The starting design was an antibody Fv set against a DUF4351 domain-containing protein from Sorangium cellulosum.

Target: MAEIHEWFEQFKQSIRKEALQEGFKEGLEKGLKEGQIRPLARQFEKKLGRPLSEAEQFVLVERFDRLGLNRLDDVRLELSADALAAWLAEPAAH

Starting design: VH: QVQLVESGGGVVQPGRSLRLSCAASGFTFSDYDMHWIRQSPGKGLEWVAIIYDDGELQYYADSVKGRFTISRDNSKNTLYLQMNSLRAEDTAVYYCAKNPNGNGFSRFLFGVWGQGTTVTVSS VL: DIQMTQSPSTLSTSVGDRVTITCRASQSVYGFLAWYQQKPGKAPKLLIYKASTLQSGVPSRFSGSGSGTEFTLTISSLQPDDFATYYCQQYFSSATFGQGTKLEIK

Structure prediction before any mutation:
Amino acid sequence: MAEIHEWFEQFKQSIRKEALQEGFKEGLEKGLKEGQIRPLARQFEKKLGRPLSEAEQFVLVERFDRLGLNRLDDVRLELSADALAAWLAEPAAH
Amino acid sequence: QVQLVESGGGVVQPGRSLRLSCAASGFTFSDYDMHWIRQSPGKGLEWVAIIYDDGELQYYADSVKGRFTISRDNSKNTLYLQMNSLRAEDTAVYYCAKNPNGNGFSRFLFGVWGQGTTVTVSS
Amino acid sequence: DIQMTQSPSTLSTSVGDRVTITCRASQSVYGFLAWYQQKPGKAPKLLIYKASTLQSGVPSRFSGSGSGTEFTLTISSLQPDDFATYYCQQYFSSATFGQGTKLEIK
Repeated sequence: MAEIHEWFEQFKQSIRKEALQEGFKEGLEKGLKEGQIRPLARQFEKKLGRPLSEAEQFVLVERFDRLGLNRLDDVRLELSADALAAWLAEPAAH
Repeated sequence: QVQLVESGGGVVQPGRSLRLSCAASGFTFSDYDMHWIRQSPGKGLEWVAIIYDDGELQYYADSVKGRFTISRDNSKNTLYLQMNSLRAEDTAVYYCAKNPNGNGFSRFLFGVWGQGTTVTVSS
Repeated sequence: DIQMTQSPSTLSTSVGDRVTITCRASQSVYGFLAWYQQKPGKAPKLLIYKASTLQSGVPSRFSGSGSGTEFTLTISSLQPDDFATYYCQQYFSSATFGQGTKLEIK
């Protein structure tokens, strides 16, 4: 939907500005290396039956930072594959 | 010094099988997802399959799903492609490739390629 | 699937010329676009990723631009080593490649 495209472009713009600075690269690597996001991303991928798109990976990292592991586990367990893809696409999802 | 070397290509009849190998060196193989990509005159460059760094997950292009199996042996730094029920349209140069990092971002960006191995399927 | 279309298919040109190759995606791939160079008998070599970021070791005469659905690869002053086939590739969702642009000596 148009809203997810705009959200992703804004998020990408923010990450690109941060990527010109060491903070983005260091923060993103730390999040992925903490060992919580990687297993979660695989659980999402198993449910979806495909690798996450680049947008979905960025969304997952943002949602993990904002909502926490327990909420993301609940969403994964409660939603169907189609509903989970829609949840990832929804900018205001909580 | 990163190097990928494919082997196992050859000429086979339709319906037969081949197993391709890709020997990796110069990097920590078990930290990276690995891919097979093929190139043919008819279809050009076409992604074929991915296997995740620890071998847990595999995904395939629709054109090969059910016929090809990607696998890896991290103790031998080797990637494999088992190709069953080969068809004329599978004729291609097959490359193995790795993405530039092991953290899931840019998963389908191919930073390093092998030199390829040729598979010809003809009657 | 996201389809990638390159133009032109073949380009005849001379050393020193400025070269522009265009790539169009059937839907937005945002900035997740790569360019590869391939010489006969060799594997593709990554030149540019994220639409405009040069891979390490790639000469500065290569540049990329664009976002969304329209992308360009530019060679500012063509060198003899640059005669090759060039491919764009989206990596936003899985991977799909353009059909290639062959750059030939005039």

Residues are numbered sequentially along each chain. All structures and binding effects here were computed rather than measured, and may be mistaken.

Heavy-chain CDR-H2 faced a charged helical stretch of the target. Its D53, D54 and E56 formed salt bridges among target R38, R42 and K46, while its Y52, L57 and Y59 lay along that helix and the following loop. In CDR-H3, heavy-chain F105 met a largely hydrophobic patch, R107 paired with target E45, and F108 rested on target P51. Light-chain Y30, F32 and F92 covered target residues around F8 and E54.

## Variant 1: heavy-chain 108

Heavy-chain F108L was predicted to weaken binding greatly. The CDR-H3 phenylalanine had rested against target P51, and with leucine the complex could not be modelled reliably. Proline stacks well on aromatic faces, which suggests that hydrophobicity alone was insufficient here.

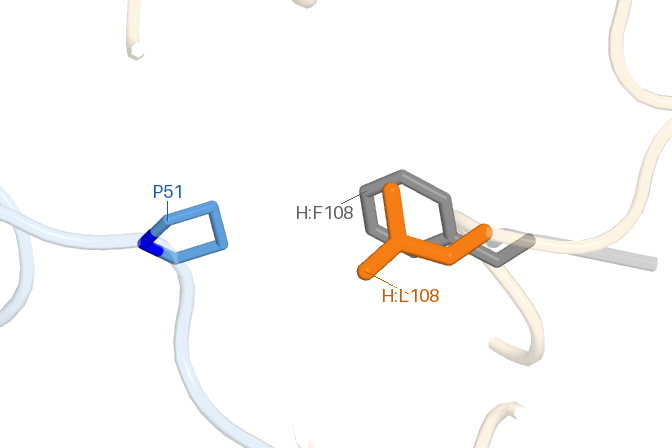
Heavy-chain F108L beside target P51, with the old side chain gray, the new one orange and target residues blue. The close-ups each come from a single predicted structure, whose polar contacts are dashed; only those that persist from model to model count as bonds in the text.

## Variant 2: heavy-chain 54, light-chain 31

Heavy-chain D54H with light-chain G31D made a far poorer predicted binder, with no dependable placement. Histidine gave up the charge that paired with target R42, while aspartate replaced a CDR-L1 glycine that only grazed target K12. Either mutation could have been responsible.

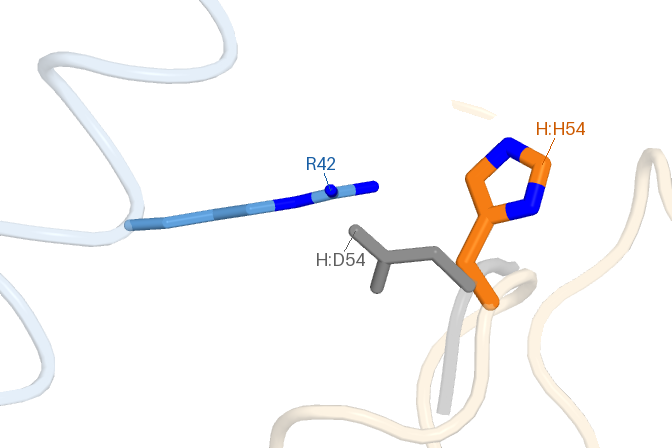
Heavy-chain D54H beside target R42.

## Variant 3: heavy-chain 54 and 104, light-chain 50

With heavy-chain D54N and G104S plus light-chain K50G, predicted binding fell sharply. No convincing complex emerged. Heavy-chain G104 had hydrogen-bonded through its backbone to target Q57, and light-chain K50 had no regular partner. Asparagine kept aspartate's shape without its charge, again implicating the salt bridge to target R42 without isolating it.

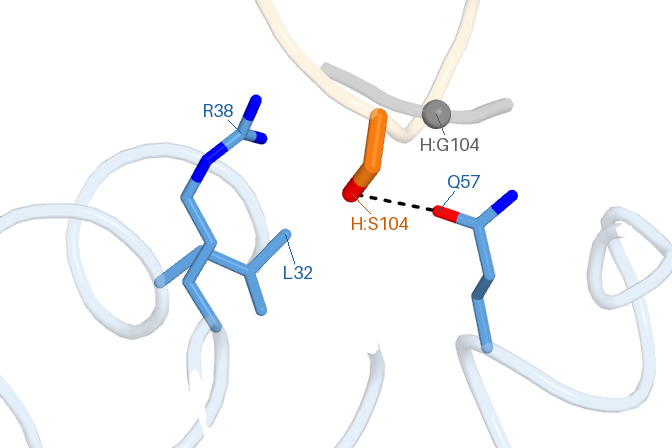
Heavy-chain G104S with target L32, R38 and Q57.

## Variant 4: light-chain 91 and 94

Light-chain Y91S with S94T was predicted to strengthen binding, and this variant became the current lead. In CDR-L3, serine brushed target E54 as lightly as tyrosine had. Threonine reached target P51, perhaps through its extra methyl group, and light-chain F92 now also leaned on target E54. Meanwhile, heavy-chain G104 lost its bond to target Q57, and heavy-chain F105 left target Q57 and F58. The gains apparently outweighed these losses, though neither mutation was tested alone.

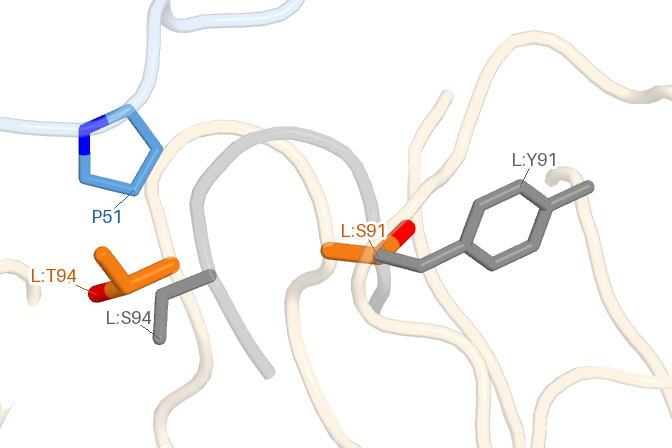
Light-chain Y91S and S94T with target P51.

## Variant 5: heavy-chain 59

Heavy-chain Y59E greatly reduced predicted binding. The tyrosine had hydrogen-bonded to the backbone of target E45 and lain across the target's G49–P51 loop. With glutamate, the Fv found no settled position. Losing the ring's surface and reach was a likely cause, possibly compounded by acid near target E45.

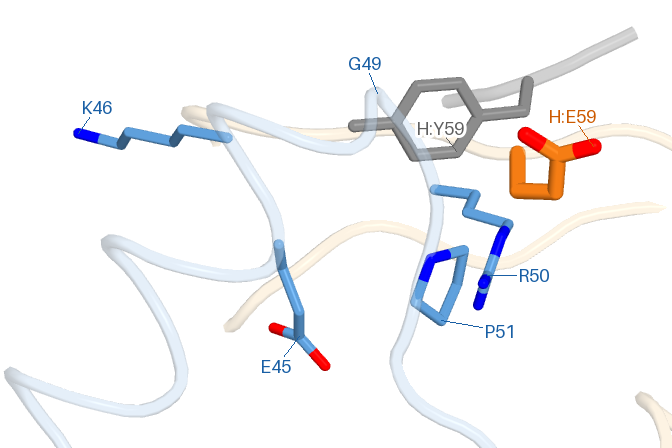
Heavy-chain Y59E with target E45, K46, G49, R50 and P51.

## Variant 6: heavy-chain 56, light-chain 28

Heavy-chain E56Y with light-chain S28L gave a poorer predicted binder than the current lead. Glutamate had bridged target R42 and K46, whereas tyrosine only skimmed K46. Light-chain 28, in CDR-L1, lost its faint contact with target H5. The missing salt bridges seemed the likelier cost.

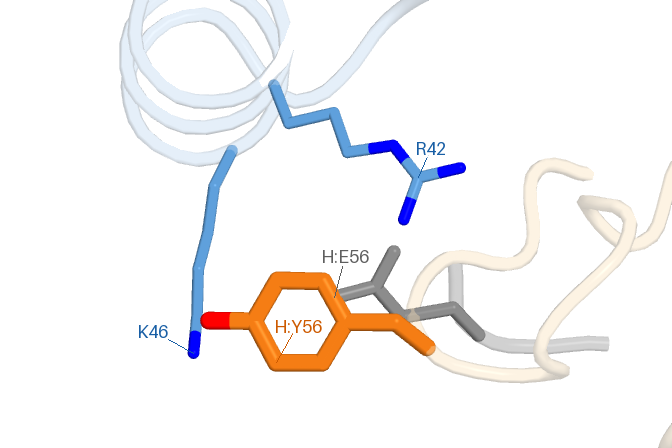
Heavy-chain E56Y with target R42 and K46.

## Variant 7: heavy-chain 59 and 105, light-chain 91

Combining heavy-chain Y59N and F105R with light-chain S91A was predicted to weaken binding severely. The placement became uncertain. In the current lead, heavy-chain F105 and light-chain S91 had little contact to lose, so suspicion fell on the short asparagine, which could hardly cover the target loop as tyrosine had.

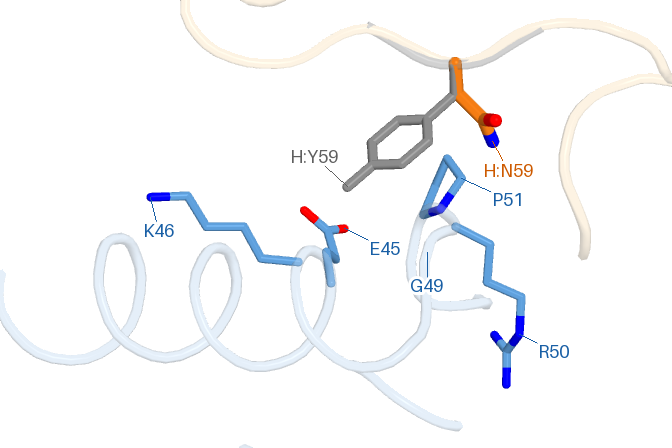
Heavy-chain Y59N, laid onto the earlier design's pose, with target E45, K46, G49, R50 and P51.

## Variant 8: heavy-chain 52

Heavy-chain Y52S produced a much poorer predicted binder. Tyrosine had pressed against target R42 and E45 while hydrogen-bonding to E45, and serine yielded no trustworthy complex. The hydroxyl survived, but presumably needed the ring to carry it to its partner and fill the space between.

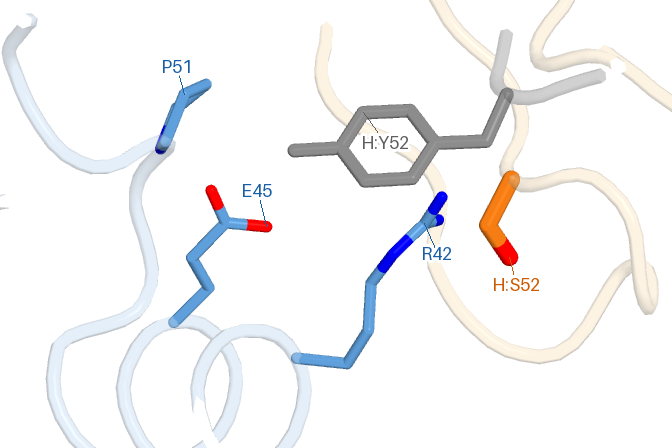
Heavy-chain Y52S with target R42, E45 and P51.

## Variant 9: light-chain 28 and 32

For light-chain S28T with F32L, predicted binding was greatly reduced. No well-defined arrangement remained. The serine had been peripheral, whereas the CDR-L1 phenylalanine had contacted target F8 and E54, making the loss of its broad ring the more plausible explanation.

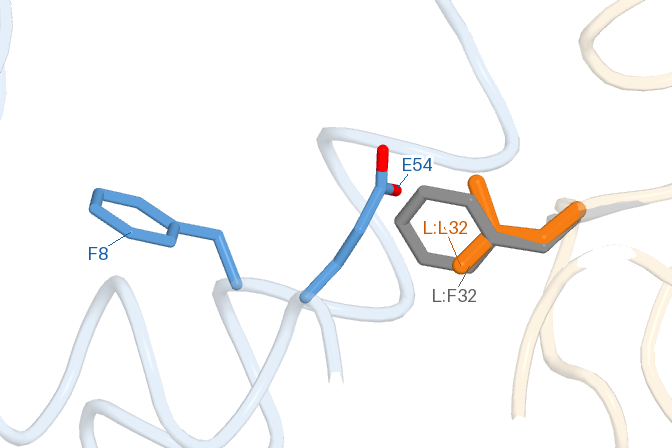
Light-chain F32L with target F8 and E54.

## Variant 10: heavy-chain 59 and 106, light-chain 28

Heavy-chain Y59H and S106H with light-chain S28D were predicted to weaken binding substantially. This complex was also unresolved. The serines had only brushed target E54 and H5, respectively. Histidine at heavy-chain 59 kept a ring but lacked tyrosine's reach, consistent with the earlier replacements, although the accompanying mutations clouded the inference.

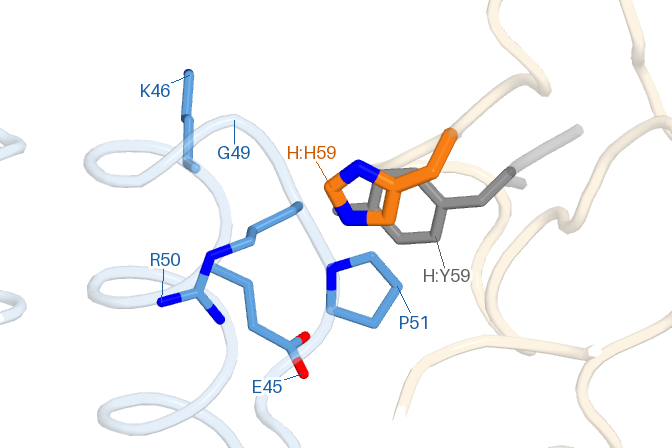
Heavy-chain Y59H with target E45, K46, G49, R50 and P51.

## Variant 11: heavy-chain 105, light-chain 32

Heavy-chain F105K with light-chain F32M reduced predicted binding. Where heavy-chain F105 had lacked a consistent partner, lysine brought positive charge close to target K30. Methionine kept the contact with target E54 but lost target F8. Repulsion, poorer packing or both could have contributed.

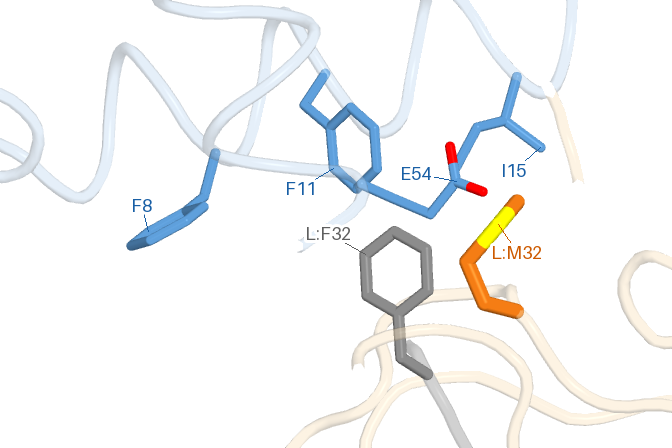
Light-chain F32M with target F8, F11, I15 and E54.

## Variant 12: light-chain 92

Light-chain F92E made a better predicted binder and became the current lead. Phenylalanine had lain against target S53, E54 and A55. Glutamate preserved the backbone-to-backbone bond with E54 and added hydrogen bonds to S53 and the backbones of E54 and A55. These target residues mark the start of a helix, where exposed amide groups welcome a carboxylate, which probably explained the gain. Light-chain Y30 and F32 also picked up target A55 and F58, respectively.

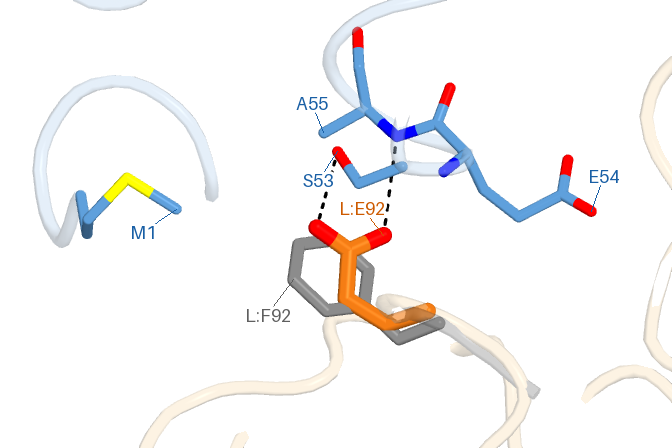
Light-chain F92E with target M1, S53, E54 and A55.

## Variant 13: heavy-chain 57 and 108, light-chain 32

With heavy-chain L57E and F108G plus light-chain F32R, predicted binding dropped steeply. No credible complex formed in the model. The replaced hydrophobic side chains had covered target R42 and K46, P51, and E54 and F58, respectively. Since even leucine had been costly at heavy-chain 108, glycine alone might have sufficed to cause the drop.

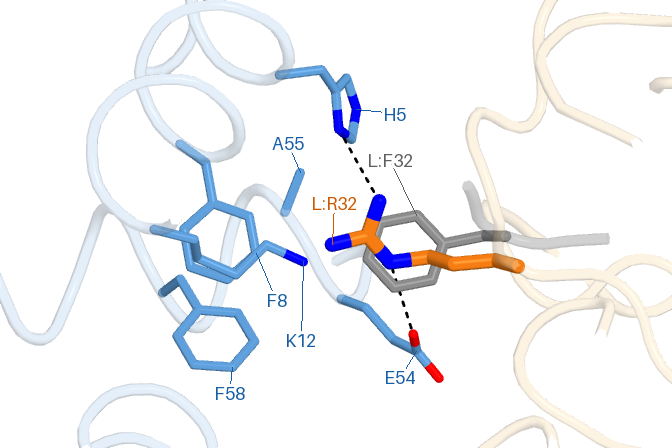
Light-chain F32R with target H5, F8, K12, E54, A55 and F58.

## Variant 14: heavy-chain 100, 106 and 107

Heavy-chain P100L, S106G and R107K together improved predicted binding, and all were carried into the current lead. In CDR-H3, leucine remained as detached from the target as proline, glycine formed a backbone hydrogen bond to target E54, and lysine kept the salt bridge to target E45. The Fv shifted, and heavy-chain Y59 traded target G49 and the E45 backbone for packing and hydrogen bonding with the E45 side chain. A reshaped loop may have seated better, but no single mutation could be credited.

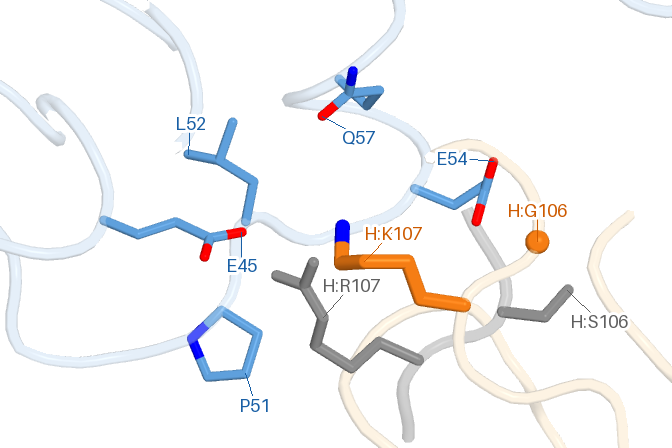
Heavy-chain R107K and S106G with target E45, P51, L52, E54 and Q57.

## Variant 15: heavy-chain 52

Heavy-chain Y52D was predicted to weaken binding. Aspartate formed a salt bridge with target R42 but surrendered tyrosine's packing and its hydrogen bond to target E45. The Fv moved, bringing heavy-chain E56 against target K46 and separating heavy-chain Y59 from target E45. As with serine, a short side chain apparently could not replace the ring.

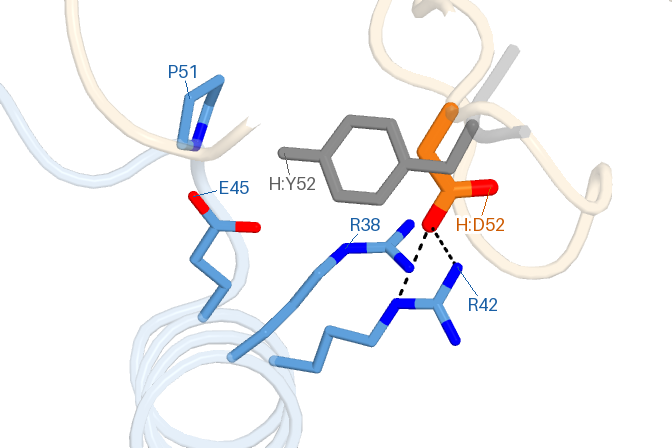
Heavy-chain Y52D with target R38, R42, E45 and P51.

## What the predictions favored

Variant 14 was the best design, a far better predicted binder than the start, with a confidently modelled interface. It carried heavy-chain P100L, S106G and R107K and light-chain Y91S, F92E and S94T.

Final design: VH: QVQLVESGGGVVQPGRSLRLSCAASGFTFSDYDMHWIRQSPGKGLEWVAIIYDDGELQYYADSVKGRFTISRDNSKNTLYLQMNSLRAEDTAVYYCAKNLNGNGFGKFLFGVWGQGTTVTVSS VL: DIQMTQSPSTLSTSVGDRVTITCRASQSVYGFLAWYQQKPGKAPKLLIYKASTLQSGVPSRFSGSGSGTEFTLTISSLQPDDFATYYCQQSESTATFGQGTKLEIK

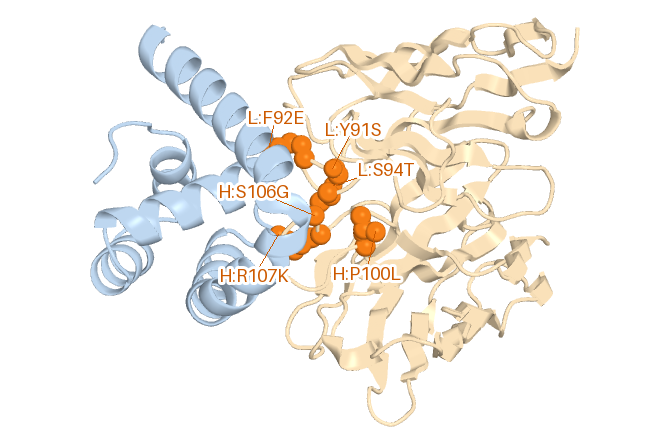
The whole final complex, with the target pale blue, the binder pale orange and side chains that differ from the start as orange spheres.

The predictions favored aromatic residues around target E45 and P51: tyrosines at heavy-chain 52 and 59 and phenylalanine at heavy-chain 108, each supported by single mutations. Equally direct evidence favored glutamate at light-chain 92, accepting hydrogen bonds at the start of the target's E54 helix.

Less directly, they favored acids at heavy-chain 53, 54 and 56 facing target R38, R42 and K46, a positive charge at heavy-chain 107 for target E45, and phenylalanine at light-chain 32. Glycine at heavy-chain 106 and threonine at light-chain 94 suited target E54 and P51, respectively, within combined mutations.

The changes to avoid were shrinking the central aromatics, even in exchange for a salt bridge, and probably also neutralizing the CDR-H2 acids or placing positive charge at heavy-chain 105, near target K30.